Designing a minibinder for the UPF0178 protein HMPREF0983_01470

The target is HMPREF0983_01470, a UPF0178 protein from Bacillota, and the sequence used may be one domain of it. Its site is a mostly helical surface.

Target sequence: MPDIYIDADGCPVIEETLQAAEAFGFPVILVCDTSHAFAPENASVLMADKGKDSTDFLLLSHVKKGDLVVTQDYGLAALVLSKQGYAISCNGIPYTTDNINRLLTMRHVSSMERKHKMYGSHAKKRTQQDNERFLDGLYALCEQLKSKEL

Starting binder, 94 residues: DRIIELLLEIAKYLLREDFEAARRVAEELFRVLRSLGGSYQAEVSREDEGGIATFALYFRPENGILLRNKRDGAVYRYEDGELEVVRRPRRRRQ

A model of the two together, with the target as the first chain:
């Protein structure tokens, strides 16, 4: 049974992740370095100490083979995959060794060109359609993870 | 497309909360999908008095059929001859 880890600070899809996790019975762990005003009843919280450990380090120290991580960070995703975990972007795209290699290559080439594109993405509000695209991807991945338990 | 026809029929019965009828159609859909020899995903939409309801289908032979109503968040699983509501629809405001 996979655990689902979320870097909760700045994550736009906590509620969507909780929805899918409920449908599959997968435990959710929120990893953060700031207090949340309210922790969801159906999730655990793992808090990083300020100045000691980054949330990335704390998350990676707990992730086991077969666990799932929700993240926008290609670097963190690569490390999760190296531990034989799974990772999915907040846009619902599963990271794979194949696409991480292409994404890291594109990121290097695009870091000079994509400043305008990344700023444009930063300026856009996330819509309900974006959340639904994430759910589409997350449900498909969770269904895949359920079959691996068997 | 026989799969799409069956999926539209299940969506109809799920919207009516006729779960026994939905189960019977799901049984037929499972046999058709199983004959494909792999996993399958699809979406269908039906319009009713509440607007458009889109149902997402997720199929893997080892898991059965998972259906999600994207309008209200309800989730259903057909497995081993049984149809189960694994997530209740969100209540609509009156």
């Amino acid at each position: 049974m996979p655990d689902i880890y979320i870097d909760a600070d700045g994550c736009p899809v906590i509620e969507e992740t909780l929805q899918a996790a409920e449908a599959f019975g997968f435990p959710v762990i929120l990893v953060c370095d700031t207090s949340h005003a309210f922790a969801p009843e159906n999730a655990s919280v793992l808090m990083a100490d300020k100045g000691k450990d980054s949330t990335d380090f704390l998350l990676l120290s707990h992730v086991k083979k077969g666990d799932l991580v929700v993240t926008q960070d290609y670097g963190l995703a690569a490390l999760v995959l190296s531990k034989q975990g799974y990772a999915i972007s907040c846009n619902g795209i599963p990271y794979t060794t194949d696409n991480i290699n292409r994404l890291l290559t594109m990121r290097h080439v695009s870091s000079m060109e994509r400043k305008h594109k990344m700023y444009g993405s930063h300026a856009k509000k996330r819509t309900q359609q974006d959340n639904e695209r994430f759910l589409d991807g997350l449900y498909a991945l969770c269904e895949q993870l359920k079959s691996k338990e068997l | 497309d026989r799969i799409i026809e069956l999926l539209l029929e299940i969506a109809k019965y799920l919207l009516r909360e006729d779960f026994e009828a939905a189960r019977r159609v799901a049984e037929e859909l499972f046999r058709v999908l199983r004959s494909l020899g792999g996993s399958y995903q699809a979406e269908v939409s039906r319009e009713d008095e509440g607007g458009i309801a889109t149902f997402a289908l997720y199929f893997r032979p080892e898991n059965g059929i998972l259906l999600r109503n994207k309008r209200d968040g309800a989730v259903y699983r057909y497995e081993d001859g049984e149809l189960e509501v694994v997530r209740r629809p969100r209540r609509r405001r009156q």

The site takes in target residues Q19, E22, A23 and F24, along with the stretch from E132 to L150. The binder faces it with β-strands and loops. All structures and changes in binding described here are computed predictions, unconfirmed by measurement. Each trial edits the running best and is compared with it.

In trial 1, G38P is expected to improve binding. Neither glycine nor proline at this binder loop position keeps a steady contact with the target, so contacts do not explain the gain. Proline restricts the backbone and may steady the loop. G38P joins the running best.

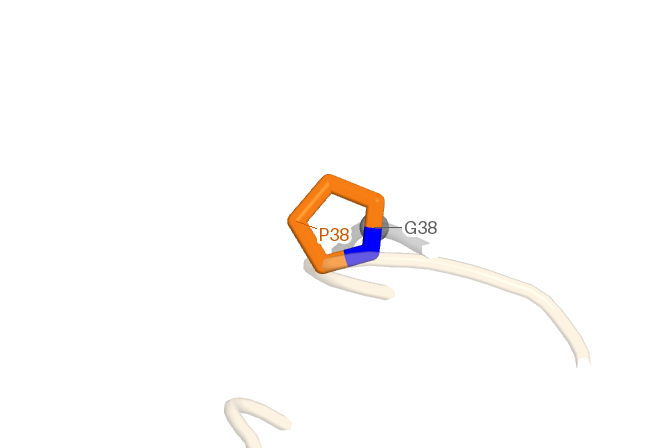
Close-up of G38P, with no target residue near enough to draw; close-ups show old side chains in gray, new ones in orange and target residues in blue. Dashes in these pictures mark polar contacts in a single prediction; the text follows the consensus of the predictions, so the two can differ.

Trial 2, R60A, is classed by the prediction as strongly affinity-reducing. In its binder loop, R60 lies against target E143 and Q144. Alanine keeps E143, adding a backbone hydrogen bond, but lets go of Q144. Nearby, the hydrogen bond to target S147 passes from binder E62 to N63. Shortening the side chain may unsettle the loop in this setting, and the edit is dropped.

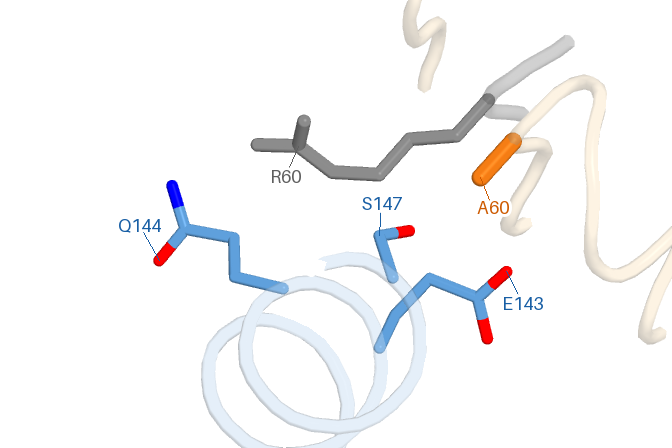
R60A beside target E143, Q144 and S147.

In trial 3, Y58V/R77W is predicted to be highly detrimental to binding. Binder Y58, on strand 2, rests on target Y139 and A140, while R77, on strand 4, forms a salt bridge with target E143 close to K146. The variant cannot be placed reliably on the target. Losing the aromatic ring, the charge pair or both could be responsible. Neither edit is kept.

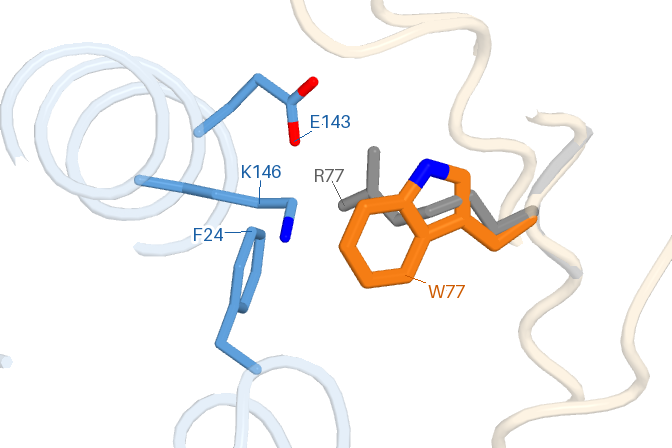
R77W overlaid on the earlier pose, with target F24, E143 and K146.

Trial 4, R68I/R90S, comes out as a probable severe impairment. Binder R68, on strand 3, forms salt bridges with target E132 and D136 and leans on Y139, whereas loop residue R90 only grazes target Q19. No dependable complex emerges. Isoleucine cannot pair with acids, making R68I the likelier cause, though it is not tested alone. The pair is discarded.

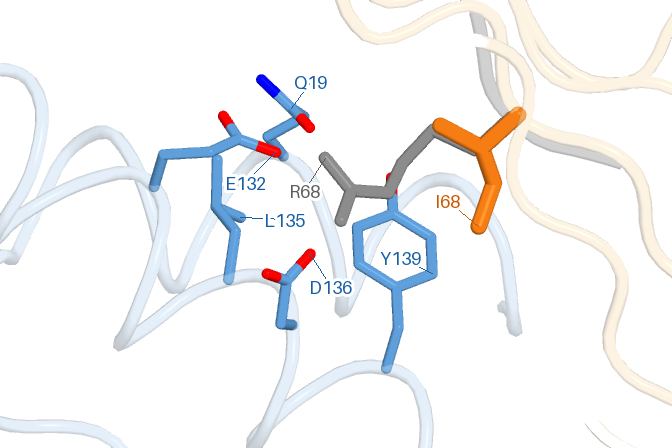
R68I overlaid on the earlier pose, with target Q19, E132, L135, D136 and Y139.

For trial 5, E43F, the model indicates impaired binding. Binder E43, on strand 1, sits near the like charge of target D136. Phenylalanine removes that apparent repulsion and lies against D136, but a nonpolar ring may be a poor neighbor for a carboxylate that needs water or polar partners. E43 stays.

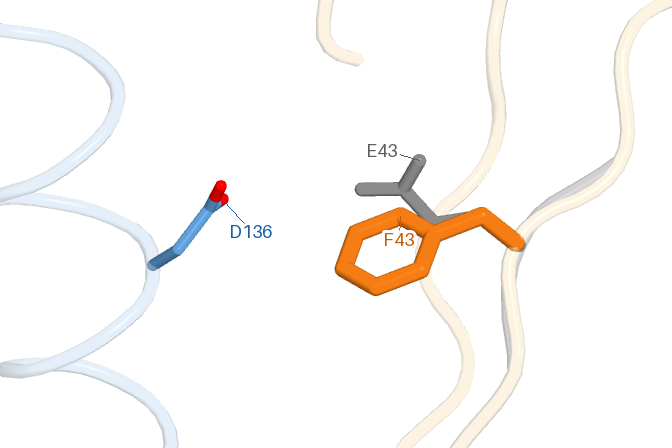
E43F beside target D136.

In trial 6, R60K/E62D, the predicted strength of binding shrinks sharply. Binder R60 contacts target E143 and Q144, and E62, in the same loop, hydrogen-bonds to S147 and reaches L150. The variant has no trustworthy binding position even though both charges are preserved. Side-chain length and shape may matter here, but the edits cannot be told apart. Both are dropped.

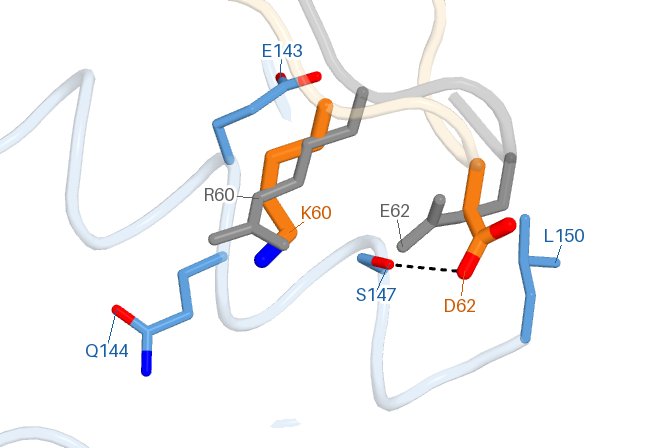
R60K/E62D with target E143, Q144, S147 and L150.

In trial 7, V86Y is expected to weaken binding greatly. Binder V86, on strand 5, just brushes target A23. Tyrosine makes fuller contact with A23, while binder V75 loses its own. The ring may be too bulky for this spot, holding the neighboring strand away. Valine remains.

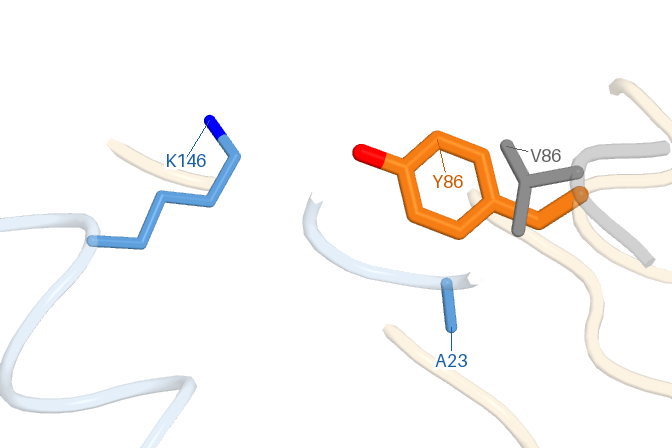
V86Y with target A23 and K146.

Trial 8, N63R/K70N, is predicted to fall in the strongly affinity-reducing class. Both positions are in binder loops. N63 hydrogen-bonds to the side chain and backbone of target E143 and touches K146 and S147, and K70 forms salt bridges with target E132 and D136. The model finds no convincing arrangement for the variant. Arginine may be unwelcome near K146, and asparagine cannot replace the lysine's charge. The running best is unchanged.

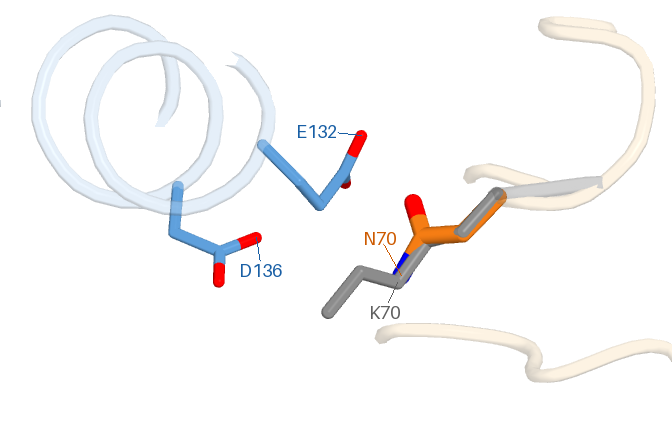
K70N overlaid on the earlier pose, with target E132 and D136.

In trial 9, R60A/I65F is predicted to be beneficial for binding. Binder A60 now lies against both target E143 and Q144, as arginine did. On strand 3, I65 has no steady target contact, and phenylalanine only skims E143. Elsewhere, binder Y58 gains a hydrogen bond to target D136 and Q41 meets A140, while the hydrogen bonds from E62 to S147 and from N63 to the E143 side chain disappear.

Since R60A alone fares badly on the same background, I65F makes the difference when alanine is present. Its slight contact suggests an indirect effect, perhaps on how the loop and sheet sit. Both edits enter the running best.

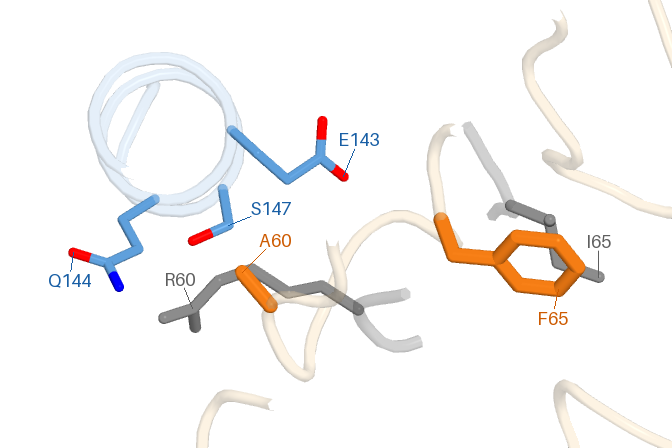
R60A/I65F with target E143, Q144 and S147.

Trial 10, E62D/V75H, registers as a probable impairment. Binder E62 by now only grazes target S147, and aspartate lies against S147 and L150. On strand 4, V75 rests on target Y139; histidine adds a hydrogen bond to it and reaches A23. Binder N63 loses touch with S147. The added contacts do not explain the decline, though burying a polar ring may carry a cost. Neither edit is retained.

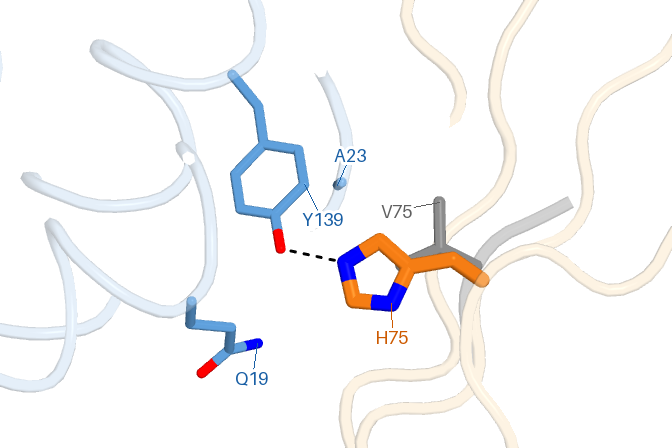
V75H with target Q19, A23 and Y139.

For trial 11, E62I, the model points to impaired binding. Glutamate and isoleucine both make only glancing contact with target S147, so the contacts offer no explanation. This binder loop position may prefer a polar side chain. The edit is set aside.

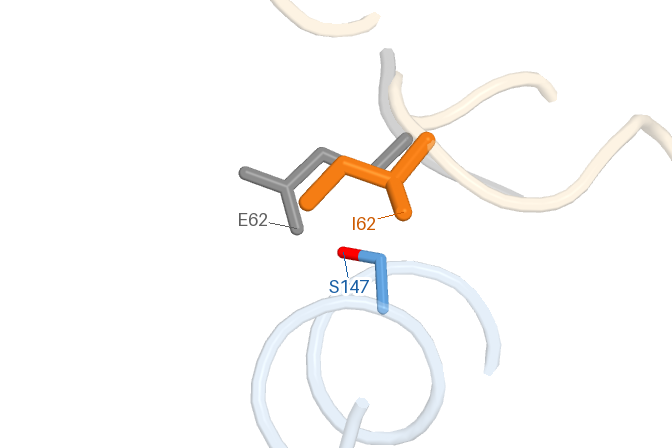
E62I beside target S147.

In trial 12, Y58W/N63S, computed binding strength falls steeply. Binder Y58 hydrogen-bonds to target D136 and lies across Y139, A140 and E143, while N63 touches K146 and S147. The variant cannot be positioned with confidence. Tryptophan is larger and lacks the tyrosine hydroxyl, and serine has less reach than asparagine, so either could disturb the fit. Both are discarded.

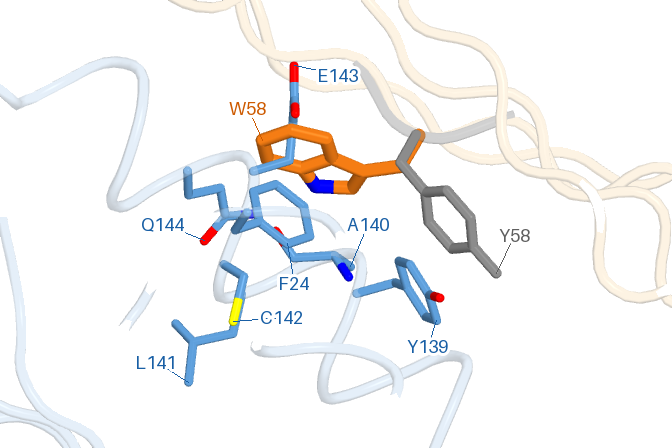
Y58W overlaid on the earlier pose, with target residues including F24, Y139, A140 and E143.

In trial 13, R34K/F65L is expected to weaken binding substantially. Position 34, in binder helix 2, has no steady target contact with either residue. Leucine at 65 gives up the light touch on target E143, and binder Q41 leaves A140, although N63 regains a hydrogen bond to E143. This fits a supporting role for the F65 ring, but R34K could contribute. The running best stands.

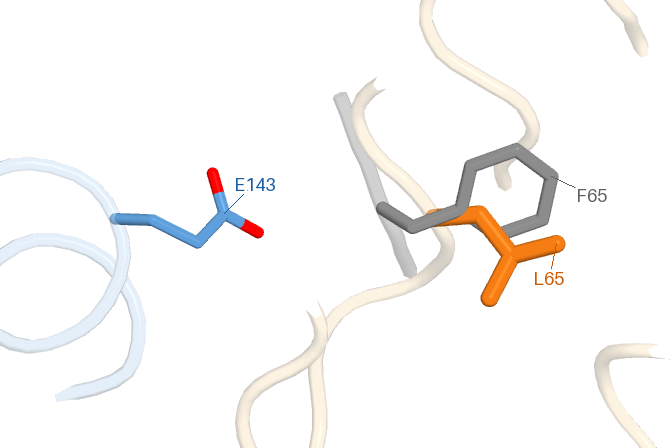
F65L beside target E143.

Trial 14, I52E/V75A, is classed by the prediction as affinity-enhancing. Position 52, on binder strand 2, makes no steady target contact before or after. Alanine at 75 gives up valine's contact with target Y139 and just brushes A23. Meanwhile binder V86 settles against A23, R87 against E22 and E62 against S147, while Q41 leaves A140 and R68 leaves L135. A smaller residue at 75 may let strand 5 approach more closely, but I52E could also contribute. Both are carried forward.

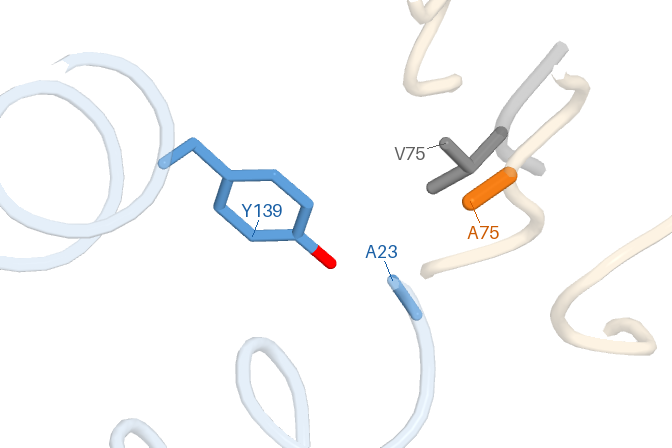
V75A with target A23 and Y139.

In trial 15, V86I is predicted to be very detrimental to binding. Isoleucine rests on target A23 just as valine does, and binder E62 loses contact with S147. These small changes hardly account for so large a drop. Together with V86Y, the result suggests there is no room for anything larger than valine, which stays.

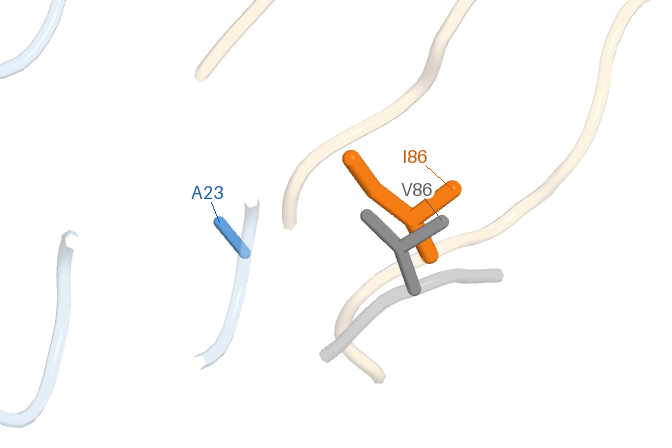
V86I beside target A23.

Trial 16, N63E/A75G, is a probable major impairment. Binder N63 at this stage touches target L150, and A75 skims A23. No reliable complex is found for the variant. Glutamate may bring negative charge too near target E143, and glycine tends to destabilize a β-strand. Their effects are not separated, and neither is kept.

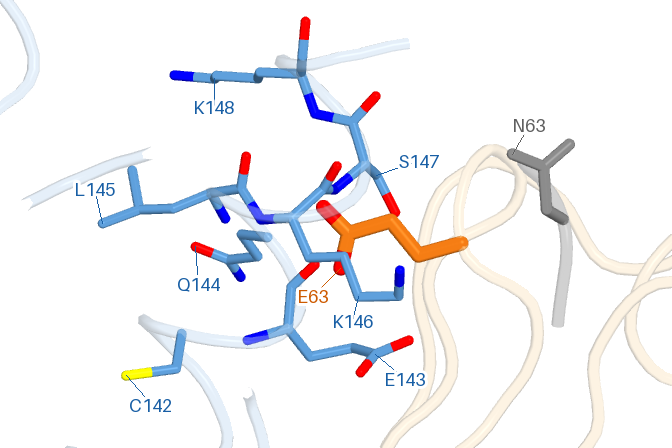
N63E overlaid on the earlier pose, with target residues C142 to K148.

For trial 17, E43L, the model again gives impaired binding. Leucine removes the binder's negative charge near target D136 but makes no steady contact of its own. Both nonpolar replacements tried here fare worse, so glutamate may have a role, perhaps within the binder, that target contacts do not show. E43 is retained.

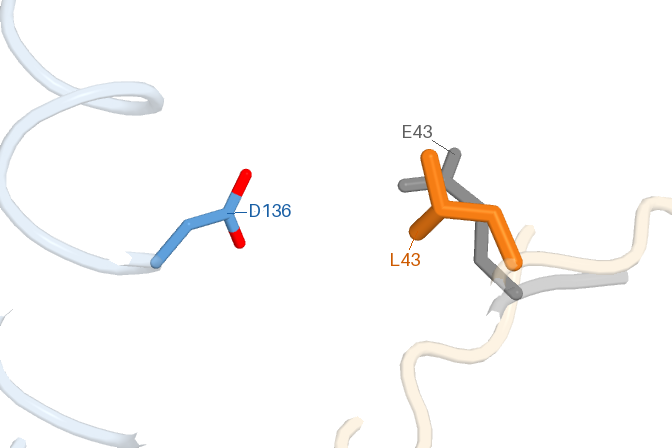
E43L beside target D136.

In trial 18, E62T, the predicted strength of binding persists at about the same level. Threonine lies against target S147 as glutamate does. Given the E62I result, polarity may count for more than charge at this loop position. The running best keeps E62.

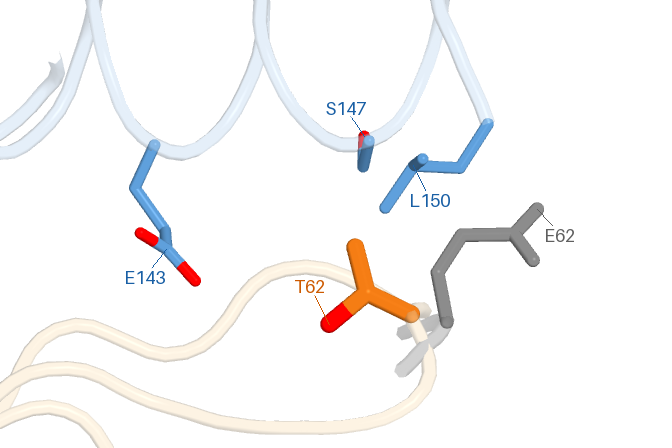
E62T with target E143, S147 and L150.

The best design overall carries G38P/I52E/R60A/I65F/V75A. It is predicted to bind far better than the starting binder, and its interface is modelled with confidence.

Final binder: DRIIELLLEIAKYLLREDFEAARRVAEELFRVLRSLGPSYQAEVSREDEGGEATFALYFAPENGFLLRNKRDGAAYRYEDGELEVVRRPRRRRQ

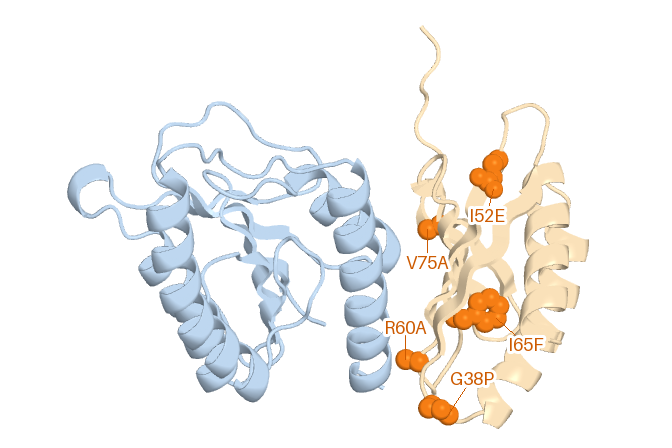
The final complex, with the target in pale blue, the binder in pale orange and side chains that differ from the start as orange spheres.

Against this target, the predictions favor an aromatic center flanked by complementary charges. Binder Y58 covers target Y139, A140 and E143 and hydrogen-bonds to D136, while L66 supplies a nonpolar surface for F24 and Y139. Basic R68 and K70 pair with target E132 and D136, R77 with E143 and R87 with E22, and acidic E79 pairs with K146. Every variant that replaces Y58, N63, R68, K70 or R77 fails to yield a reliable complex, although each carries two edits, so individual requirements remain inferred.

Near target A23, the predictions favor small side chains, with valine at binder 86 and alanine at 75, the latter tested only alongside E52. They also favor proline at 38, alanine at 60 when accompanied by phenylalanine at 65, glutamate or threonine at 62, and asparagine left at 63. They disfavor extra bulk at 86, nonpolar replacements at 43 or 62, and edits that remove the basic residues facing the target's acids.